Target: ATP synthase subunit E from Treponema, MEELRSTEVLDKEIETDARKKAERILAKADSDGKALVADVAHRIEKFTEEKTAEYQKKTESYQADRDAVVPLEKERFLVSFMESAIIKAIDSYLEALGEEKRIALAVRRWNAYKAVVASQKVNAFVFGFDAARAEAALKKEGVSLAACSSVAYEKSGDEEIAGLTFKEGIILETEDKMIRCRLTLSQIVGELETEHRAELAKALFGGRFDS

Starting binder, a 94-residue minibinder: SRRRELIREYRELKREYREVRREAIDSFDDGDDDDEELIILAIGAIAAVEALDALAEHMEDDDDDDEFIEEQMEEQIENLRRLIRRIRRRLRRR

A model of the two together, with the target as the first chain:
Amino acid sequence: MEELRSTEVLDKEIETDARKKAERILAKADSDGKALVADVAHRIEKFTEEKTAEYQKKTESYQADRDAVVPLEKERFLVSFMESAIIKAIDSYLEALGEEKRIALAVRRWNAYKAVVASQKVNAFVFGFDAARAEAALKKEGVSLAACSSVAYEKSGDEEIAGLTFKEGIILETEDKMIRCRLTLSQIVGELETEHRAELAKALFGGRFDS
Amino acid sequence: SRRRELIREYRELKREYREVRREAIDSFDDGDDDDEELIILAIGAIAAVEALDALAEHMEDDDDDDEFIEEQMEEQIENLRRLIRRIRRRLRRR
């Protein structure tokens, strides 16, 4: 009797754990979404109020035609606002991926270093990720590992990005310590923000500035 | 009302978004087929849905008609539609 129920008990525990995880994920997504959009709506309203007051003050104070300055200031403010929203959306995407896919995303950066490192063996220093999973992913990608160990984030030298919650990555270093490779989420985020900014802005704001 | 139509239209689109988002994330495991454009489109869709969720909630909680909020809702709905179409097109090419 009890033996025939062993698999069903485990299945129910797996189902219960998955349902609890799903409920927590949905609750967090709802909370994060409300905070994000409340921030967006507030920033839009505040931006409008501040620029209206600024425009009125400049018009009254100078009486000279300085209207070209107002469009430039509005553009600069919108750019800063967009940067904040972009990082938050990237963070949400990384959360939706899950750890295994974040590891894969980080490890694919190895392609940028293959030619320089060539056949040399490297030591891997893993932070944030599970070290065993990271090691397996590095070997699958073809990295010649001499060693793989965990390090604290604070000793990784990783750049902190405001708004990014994932402090995860892998540092590869040749045994002679002449070459260091950064396979980190912060590097990926930095590249998305700088190299794909126009594409992200268009996706995020629907080409608002072009219409 | 226009407000109720926008909320209903978004809810239908959100179901479509969930399917497309899942497919985009699932496709990530294809090794060398990882497409930076698909990643960017998925990030954009996530941001659009988060904005639409709060716009919809604002419209339900506020008794005042707010033409600015309704215009923003319309714009973001169209943006999300465009993003979904682009994601689907990119997924078919894989």

Every structure and every outcome below is a computed estimate, not a measurement, and would need experimental confirmation.

## Candidate 1: Phe28Tyr + Ala42Leu

Binder Phe28, in the loop after helix 1, lay against target Lys101, Leu105 and Arg108, and its backbone hydrogen-bonded to Arg108. Ala42, in helix 2, sat on target Tyr93. Binding to the target after these substitutions was predicted to be much reduced, so the starting design remained the current lead. Tyr28 kept Lys101 and gained Leu97, but lost Leu105, Arg108 and the backbone bond; Leu42 still met Tyr93. The added hydroxyl may suit this greasy contact poorly, though Leu42's extra bulk could also be to blame.

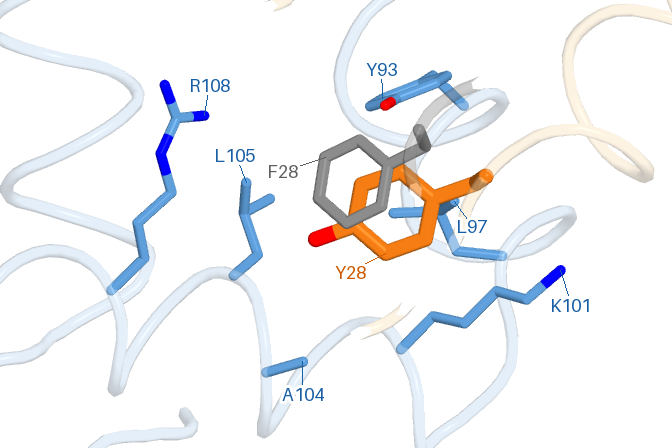
Phe28Tyr in close-up, with the old side chain gray, the new one orange and target residues, including Tyr93, Lys101, Leu105 and Arg108, in blue. Only one of the repeated predictions is pictured each time, with dashes for its possible hydrogen bonds; a bond that most other predictions lack is treated as absent in the text.

## Candidate 2: Asp29Glu + Glu36Leu

Loop residue Asp29 formed a salt bridge with target Lys101, and Glu36, at the start of helix 2, hydrogen-bonded to target His196. The binder with both substitutions was predicted to match the current lead, which stayed in place. Glu29 kept the salt bridge, as its unchanged charge would allow. Leu36 exchanged the hydrogen bond for a greasy contact with the same histidine.

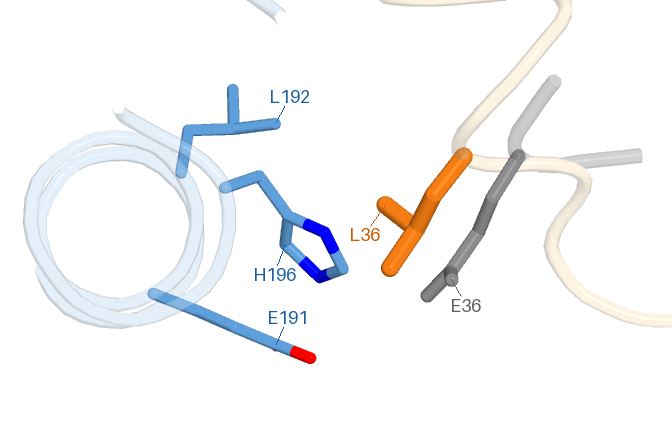
Glu36Leu beside target Glu191, Leu192 and His196.

## Candidate 3: Asp29Glu + Ala42Arg

Asp29 again began in its salt bridge with target Lys101, and Ala42 against target Tyr93. Binding strength for this variant was predicted to be far lower than for the current lead, and neither substitution was kept. Both residues held their original partners, and binder Asp33 even gained a salt bridge with target Arg108. However, Ile25 lost target Leu97 and Phe28 lost target Leu105. A long, charged arginine probably fits poorly where a small alanine had been.

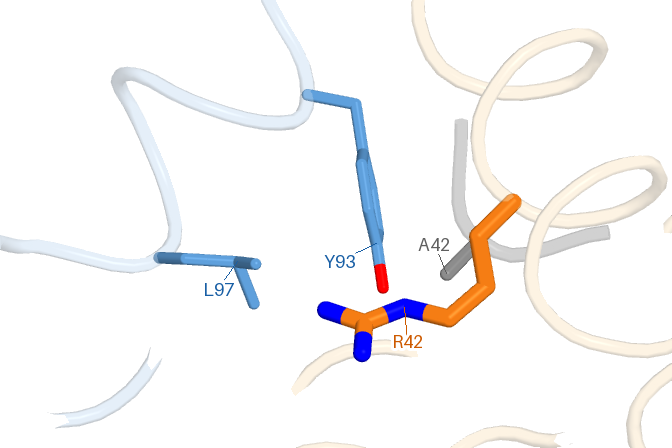
Ala42Arg beside target Tyr93 and Leu97.

## Candidate 4: Ile43Leu + Ala54Val

Ile43, in the middle of helix 2, was surrounded by target Ala89, Ile90, Tyr93 and Leu200. Ala54, further along the helix, had no steady contact. Binding after the pair of substitutions was predicted to be much reduced, and the lead did not change. The modelled pose shifted: Leu43 kept Ile90 and Tyr93 and picked up target Leu192, but lost Ala89 and Leu200. Leucine is as large and greasy as isoleucine, so the difference may lie in side-chain shape; Val54 still touched nothing steadily.

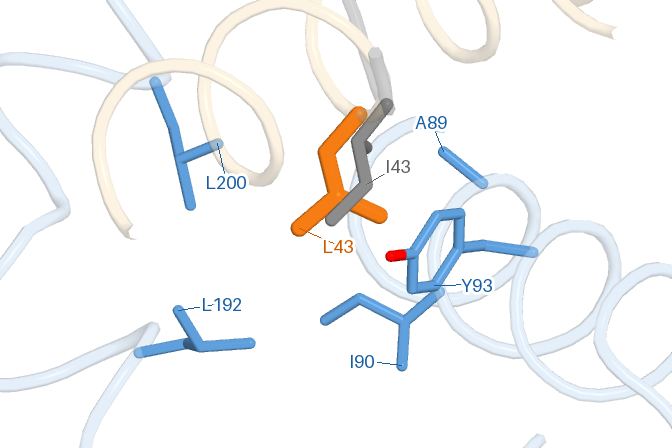
Ile43Leu among target Ala89, Ile90, Tyr93, Leu192 and Leu200.

## Candidate 5: Arg21Tyr + Ile39Val

Arg21, in helix 1, had no steady target contact, while Ile39, in helix 2, rested on target Tyr93. The binder with these substitutions was predicted to underperform the current lead by a wide margin, so the lead was retained. Tyr21 gained a contact with target Ala96 and Val39 stayed on Tyr93, but the whole pose shifted. These contacts do not explain so large a drop.

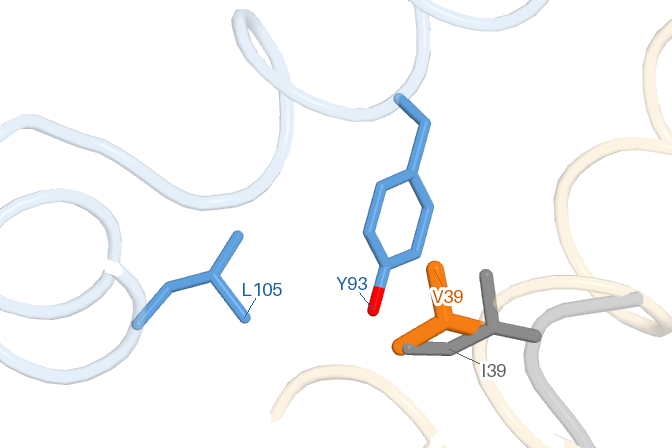
Ile39Val beside target Tyr93 and Leu105.

## Candidate 6: Ile43Met + Glu75Leu

Ile43 held its place among target Ala89, Ile90, Tyr93 and Leu200. Glu75, in helix 3, formed a salt bridge with target Arg208. Binding strength for the double variant was predicted to be far lower than for the lead, which was left as it was. The binder took up a different pose, with Met43 on Tyr93 and Leu192 and Leu75 on target Ala203. Leucine cannot replace a charge partner for Arg208, but the two changes cannot be judged separately.

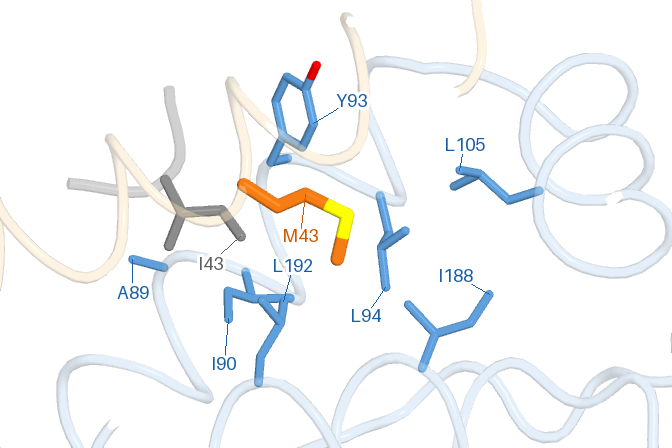
Ile43Met beside target Ala89, Ile90, Tyr93 and Leu192.

## Candidate 7: Ile43Ala + Glu57Phe

Here the same Ile43, with its four target neighbours, was changed together with Glu57, a helix 2 residue that had no steady contact. Binding was predicted to be much reduced, and both substitutions were dropped. The model did not settle on a reliable pose, so no new contacts can be described. Alanine removes most of the greasy bulk at position 43, a likely contributor.

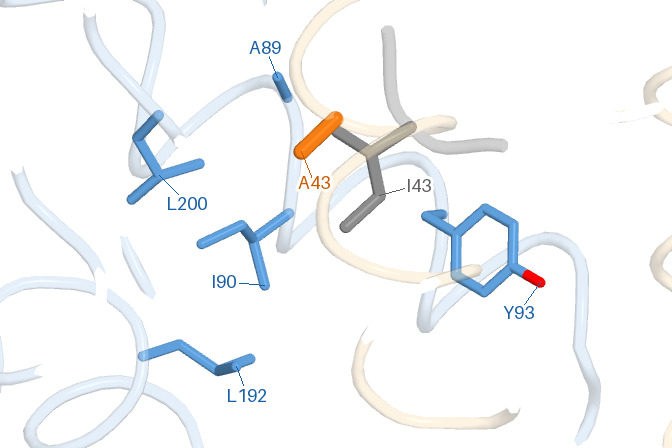
Ile43Ala beside target Ala89, Ile90, Tyr93, Leu192 and Leu200.

## Candidate 8: Phe28Ala + Ile46Thr

Phe28 lay on target Lys101, Leu105 and Arg108, with its backbone bonded to Arg108; Ile46, in helix 2, lay on target Tyr93. The binder with both substitutions was predicted to fall far short of the current lead, which continued unchanged. Again the modelled placement was too uncertain to read contacts from. Both changes give up greasy surface, which may have weakened the fit.

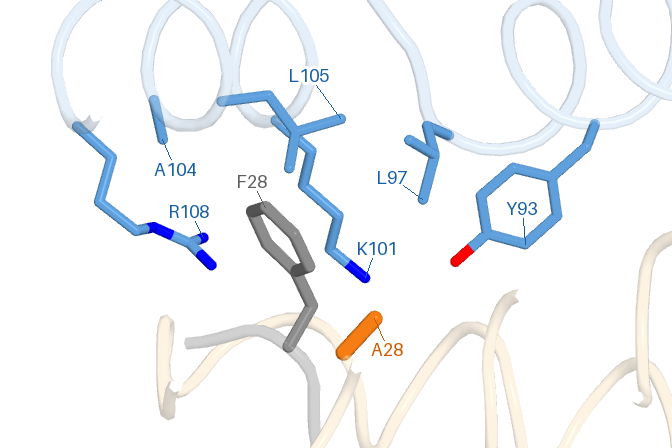
Phe28Ala beside target Leu97, Lys101, Leu105 and Arg108.

## Candidate 9: Asp29Ile + Ile43Leu

Asp29 had its salt bridge with target Lys101, and Ile43 its contacts with target Ala89, Ile90, Tyr93 and Leu200. Binding strength for this variant was predicted to be far lower than for the lead, and nothing was carried forward. No dependable pose emerged. Isoleucine cannot pair with the positive Lys101, but Ile43Leu had also been present in an earlier weak candidate, so the blame cannot be assigned.

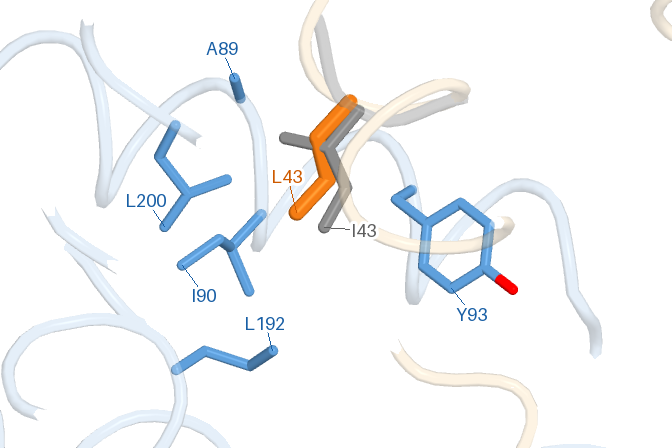
Ile43Leu laid onto the earlier design's pose, beside target Ala89, Ile90, Tyr93 and Leu200.

## Candidate 10: Ile39Val + Ala42Asn

Ile39 and Ala42, neighbours on helix 2, both touched target Tyr93. Binding after their substitution was predicted to be reduced, and the lead stood. Val39 and Asn42 each kept Tyr93, and the side chain of binder Asn79 gained a hydrogen bond to the backbone of target Leu204. The polar asparagine may suit the aromatic ring less well, but the retained contacts do not settle the matter.

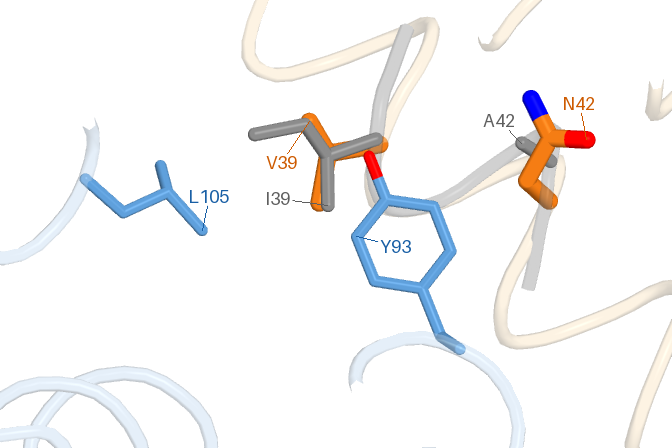
Ile39Val + Ala42Asn beside target Tyr93 and Leu105.

## Candidate 11: Gly31Asp + Ala51Leu

Gly31, in the loop between helices 1 and 2, and Ala51, in helix 2, both lacked steady target contacts. The binder with these two substitutions was predicted to outbind the current lead, and became the new lead with both in place. Asp31 only grazed target Lys140, but its neighbour Asp30 formed a salt bridge with that lysine, and the backbones of Asp29 and Asp32 hydrogen-bonded to target Arg108. More negative charge in the loop probably suits these positive residues. Leu51 showed no steady contact, so its share is unknown.

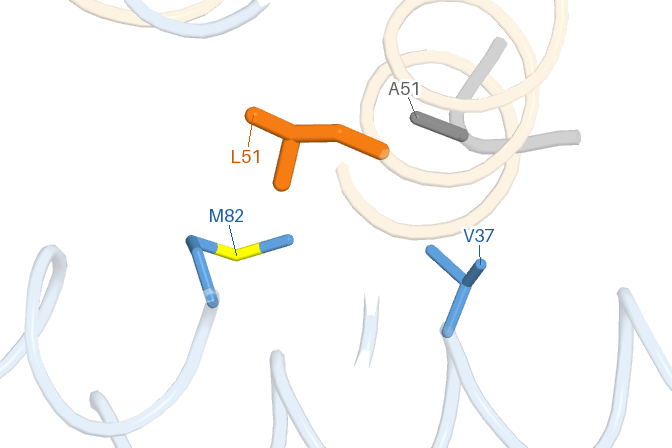
Ala51Leu, with target Val37 and Met82 drawn.

## Candidate 12: Ile25Trp + Asn79Val

Ile25, near the end of helix 1, lay on target Tyr93, Ala96 and Leu97, with its backbone hydrogen-bonded to Lys101. The side chain of Asn79, in helix 3, hydrogen-bonded to the backbone of target Ala203. Binding strength for this variant was predicted to be far lower than for the lead, which kept its sequence. The model gave no trustworthy pose. Tryptophan may be too large for the space isoleucine filled, though Val79 also gives up a polar side chain.

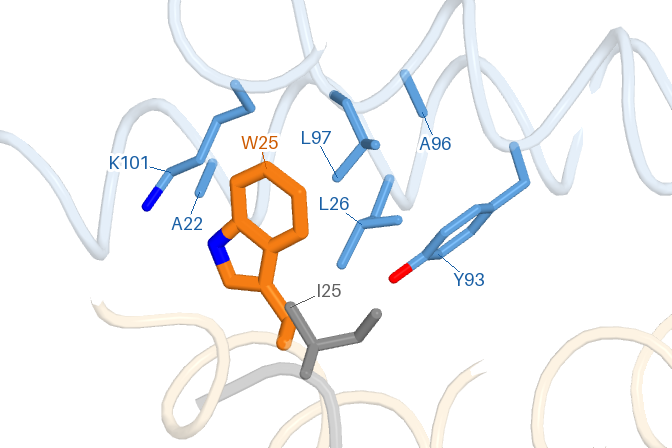
Ile25Trp beside target Tyr93, Ala96, Leu97 and Lys101.

## Candidate 13: Asp33Glu + Asp35Tyr

In the acidic loop, Asp33 lightly touched target Arg108 and Asn111, while Asp35 formed a salt bridge with Arg108. Binding after both substitutions was predicted to be reduced, and the lead was not replaced. Tyr35 lay on target Leu105 and Arg108, and Glu33 kept only a faint touch on Arg108. Nearby, Phe28 lost Arg108, Asp29 its backbone bond to Arg108, and Asp30 its salt bridge with Lys140. Losing a negative charge opposite Arg108 is a plausible cause.

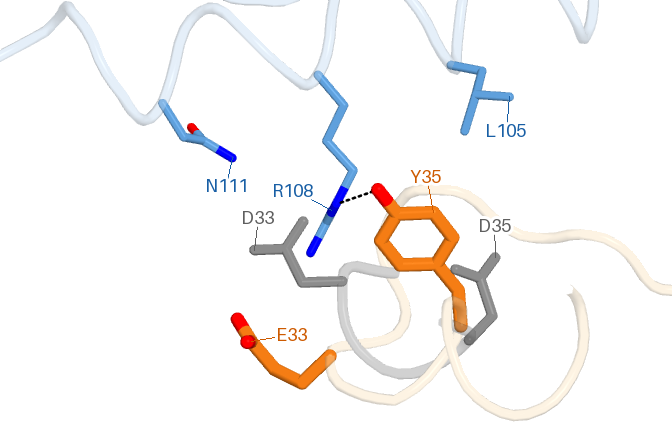
Asp33Glu + Asp35Tyr beside target Leu105, Arg108 and Asn111.

## Candidate 14: Ile25Gln + Phe68Leu

Ile25 occupied its greasy site on target Tyr93, Ala96 and Leu97, and Phe68, at the start of helix 3, lay on target Lys74. The binder with these substitutions was predicted to underperform the current lead by a large margin, and neither was adopted. Gln25 kept its backbone bond to Lys101 but lost all three side-chain contacts; Leu68 hardly reached Lys74. A polar glutamine probably suits that greasy site poorly.

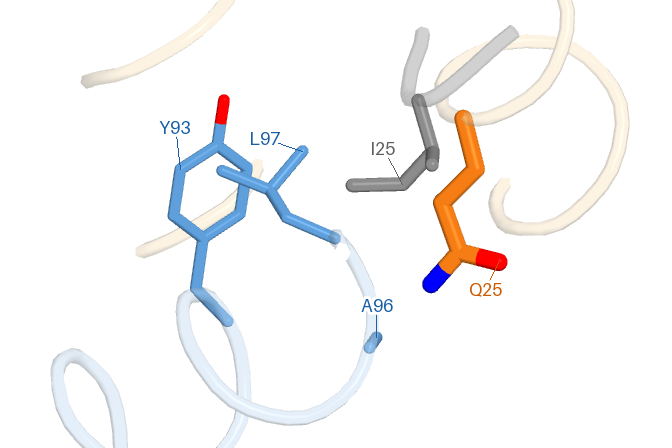
Ile25Gln beside target Tyr93, Ala96 and Leu97.

## Candidate 15: Ala42Thr + Gln76Ser

Ala42 rested on target Tyr93, and the side chain of Gln76, in helix 3, hydrogen-bonded to the backbone of target Leu204. Binding strength for the double variant was predicted to be higher than for the current lead, so both substitutions joined Asp31 and Leu51 in a new lead. Thr42 kept Tyr93, whereas Ser76 had no steady contact. The pose shifted, bringing binder Glu50 against target Lys88 and Ala89. Glu50's negative charge near Lys88 may help, but the contacts do not show which substitution mattered.

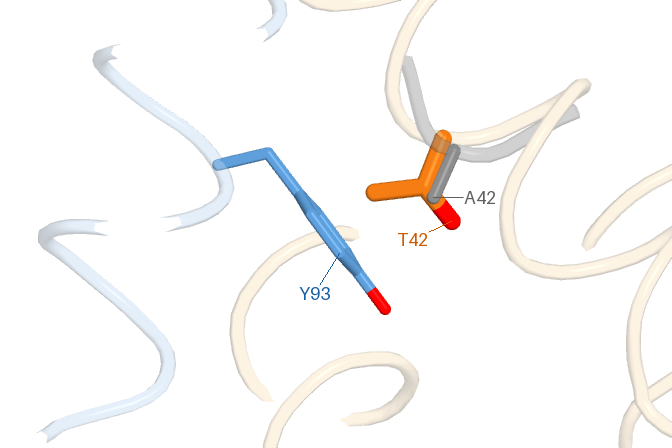
Ala42Thr beside target Tyr93.

## Candidate 16: Asp30Val + Glu50Met

Asp30 formed a salt bridge with target Lys140, and Glu50 lay against target Lys88 and Ala89. Binding after both substitutions was predicted to be unchanged, and the lead was kept. Val30 moved onto target Ala104 and Arg108, while Met50 held Glu50's contacts. Asp26 gained a backbone bond to Lys101, but Phe28 lost Ala104 and Arg108, and Asp29 lost its backbone bond to Arg108. New greasy contacts may have offset the lost charge pair.

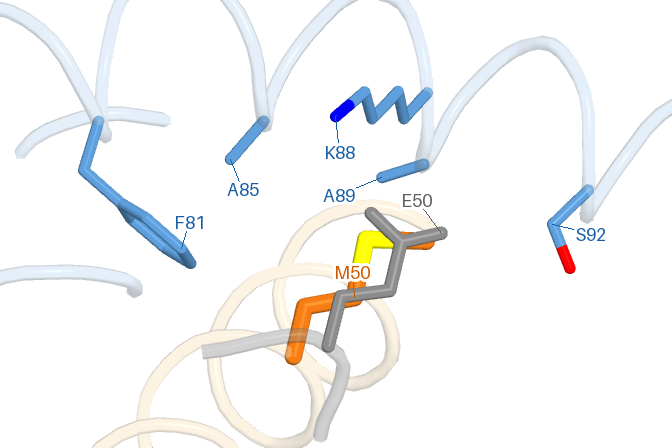
Glu50Met beside target Phe81, Ala85, Lys88, Ala89 and Ser92.

## Candidate 17: Asp32Ala + Glu75Asp

The backbone of loop residue Asp32 hydrogen-bonded to target Arg108, and Glu75 formed a salt bridge with target Arg208. The binder with these substitutions was predicted to match the current lead, which was not displaced. Both interactions survived, although Phe28 lost target Ala104. This is reasonable: Ala32 still has the backbone that makes the bond, and Asp75 keeps the negative charge.

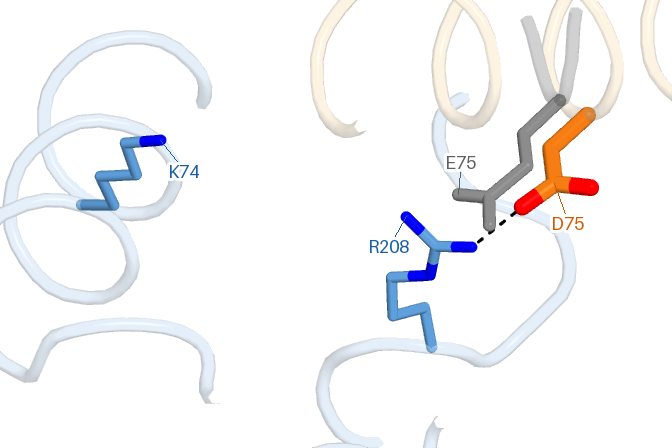
Glu75Asp beside target Lys74 and Arg208.

## Candidate 18: Glu50Asn + Phe68Glu

Glu50 lay on target Lys88 and Ala89, and Phe68 on target Lys74. Binding strength for this variant was predicted to be level with the lead, and neither substitution was taken up. In a shifted pose, Asn50 moved to target Phe81, while Glu68 touched Pro71 and Lys74 and its side chain hydrogen-bonded to the backbone of Glu73. Ile46 also gained Ser92, and Leu55 and His58 gained Phe77. Glu68's charge beside Lys74 may compensate for the lost aromatic ring.

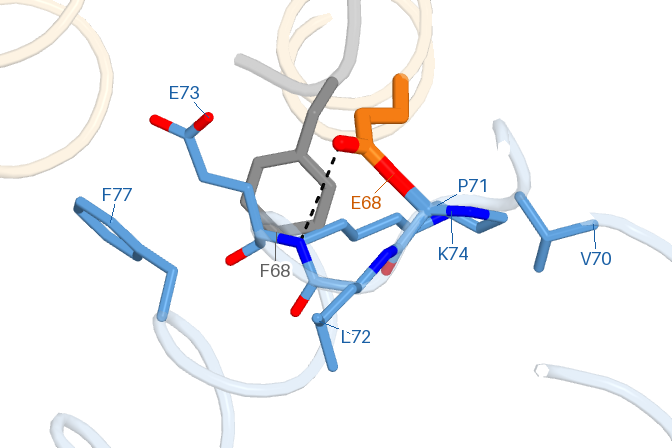
Phe68Glu beside target Pro71, Glu73, Lys74 and Phe77.

## Final design

The overall best was the lead from candidate 15, carrying Gly31Asp + Ala42Thr + Ala51Leu + Gln76Ser. It was predicted to bind better than the starting design.

Final binder: SRRRELIREYRELKREYREVRREAIDSFDDDDDDDEELIILTIGAIAAVELLDALAEHMEDDDDDDEFIEEQMEESIENLRRLIRRIRRRLRRR

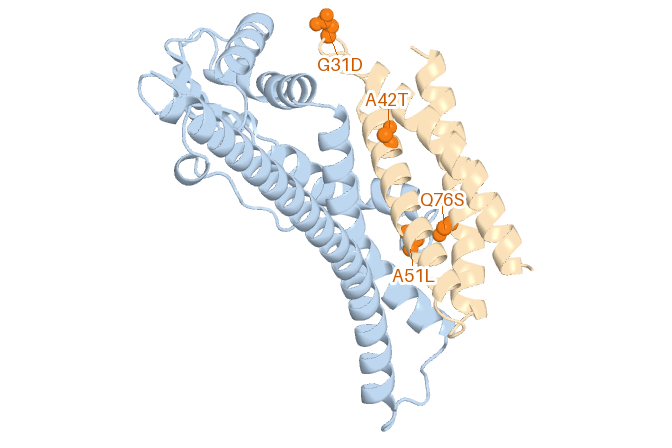
The whole final complex, with the target pale blue, the binder pale orange and the side chains that differ from the start shown as orange spheres.

## What this target wants from a binder

The predictions favor a greasy core flanked by negative charge. Binder Ile25 and Ile43 meet the target surface around Ala89, Ile90, Tyr93, Ala96, Leu97 and Leu200. Every replacement tried at either position came out much weaker, always with a partner substitution, so keeping isoleucine is the safest choice. Phe28 also looks important: neither tyrosine nor alanine was tolerated in the pairs tested.

Position 42, facing target Tyr93, favors a small side chain. Threonine appeared in an improved pair, while leucine, arginine and asparagine appeared in weaker ones. Valine at 39 also accompanied losses, but was never tested alone.

The loop should stay largely acidic, facing target Lys101, Arg108 and Lys140. Its individual positions differ: glutamate at 29, valine at 30 and alanine at 32 were tolerated in their pairs, whereas changing 33 and 35 together was not. At 75, a negative charge suits target Arg208, and aspartate served as well as glutamate.

Positions 36, 50 and 68 look more forgiving, although leucine at 68 was tried only alongside a damaging change at 25. The main things to avoid are polar or oversized residues in the greasy core, bulk at 42, and wholesale loss of the loop's negative charge.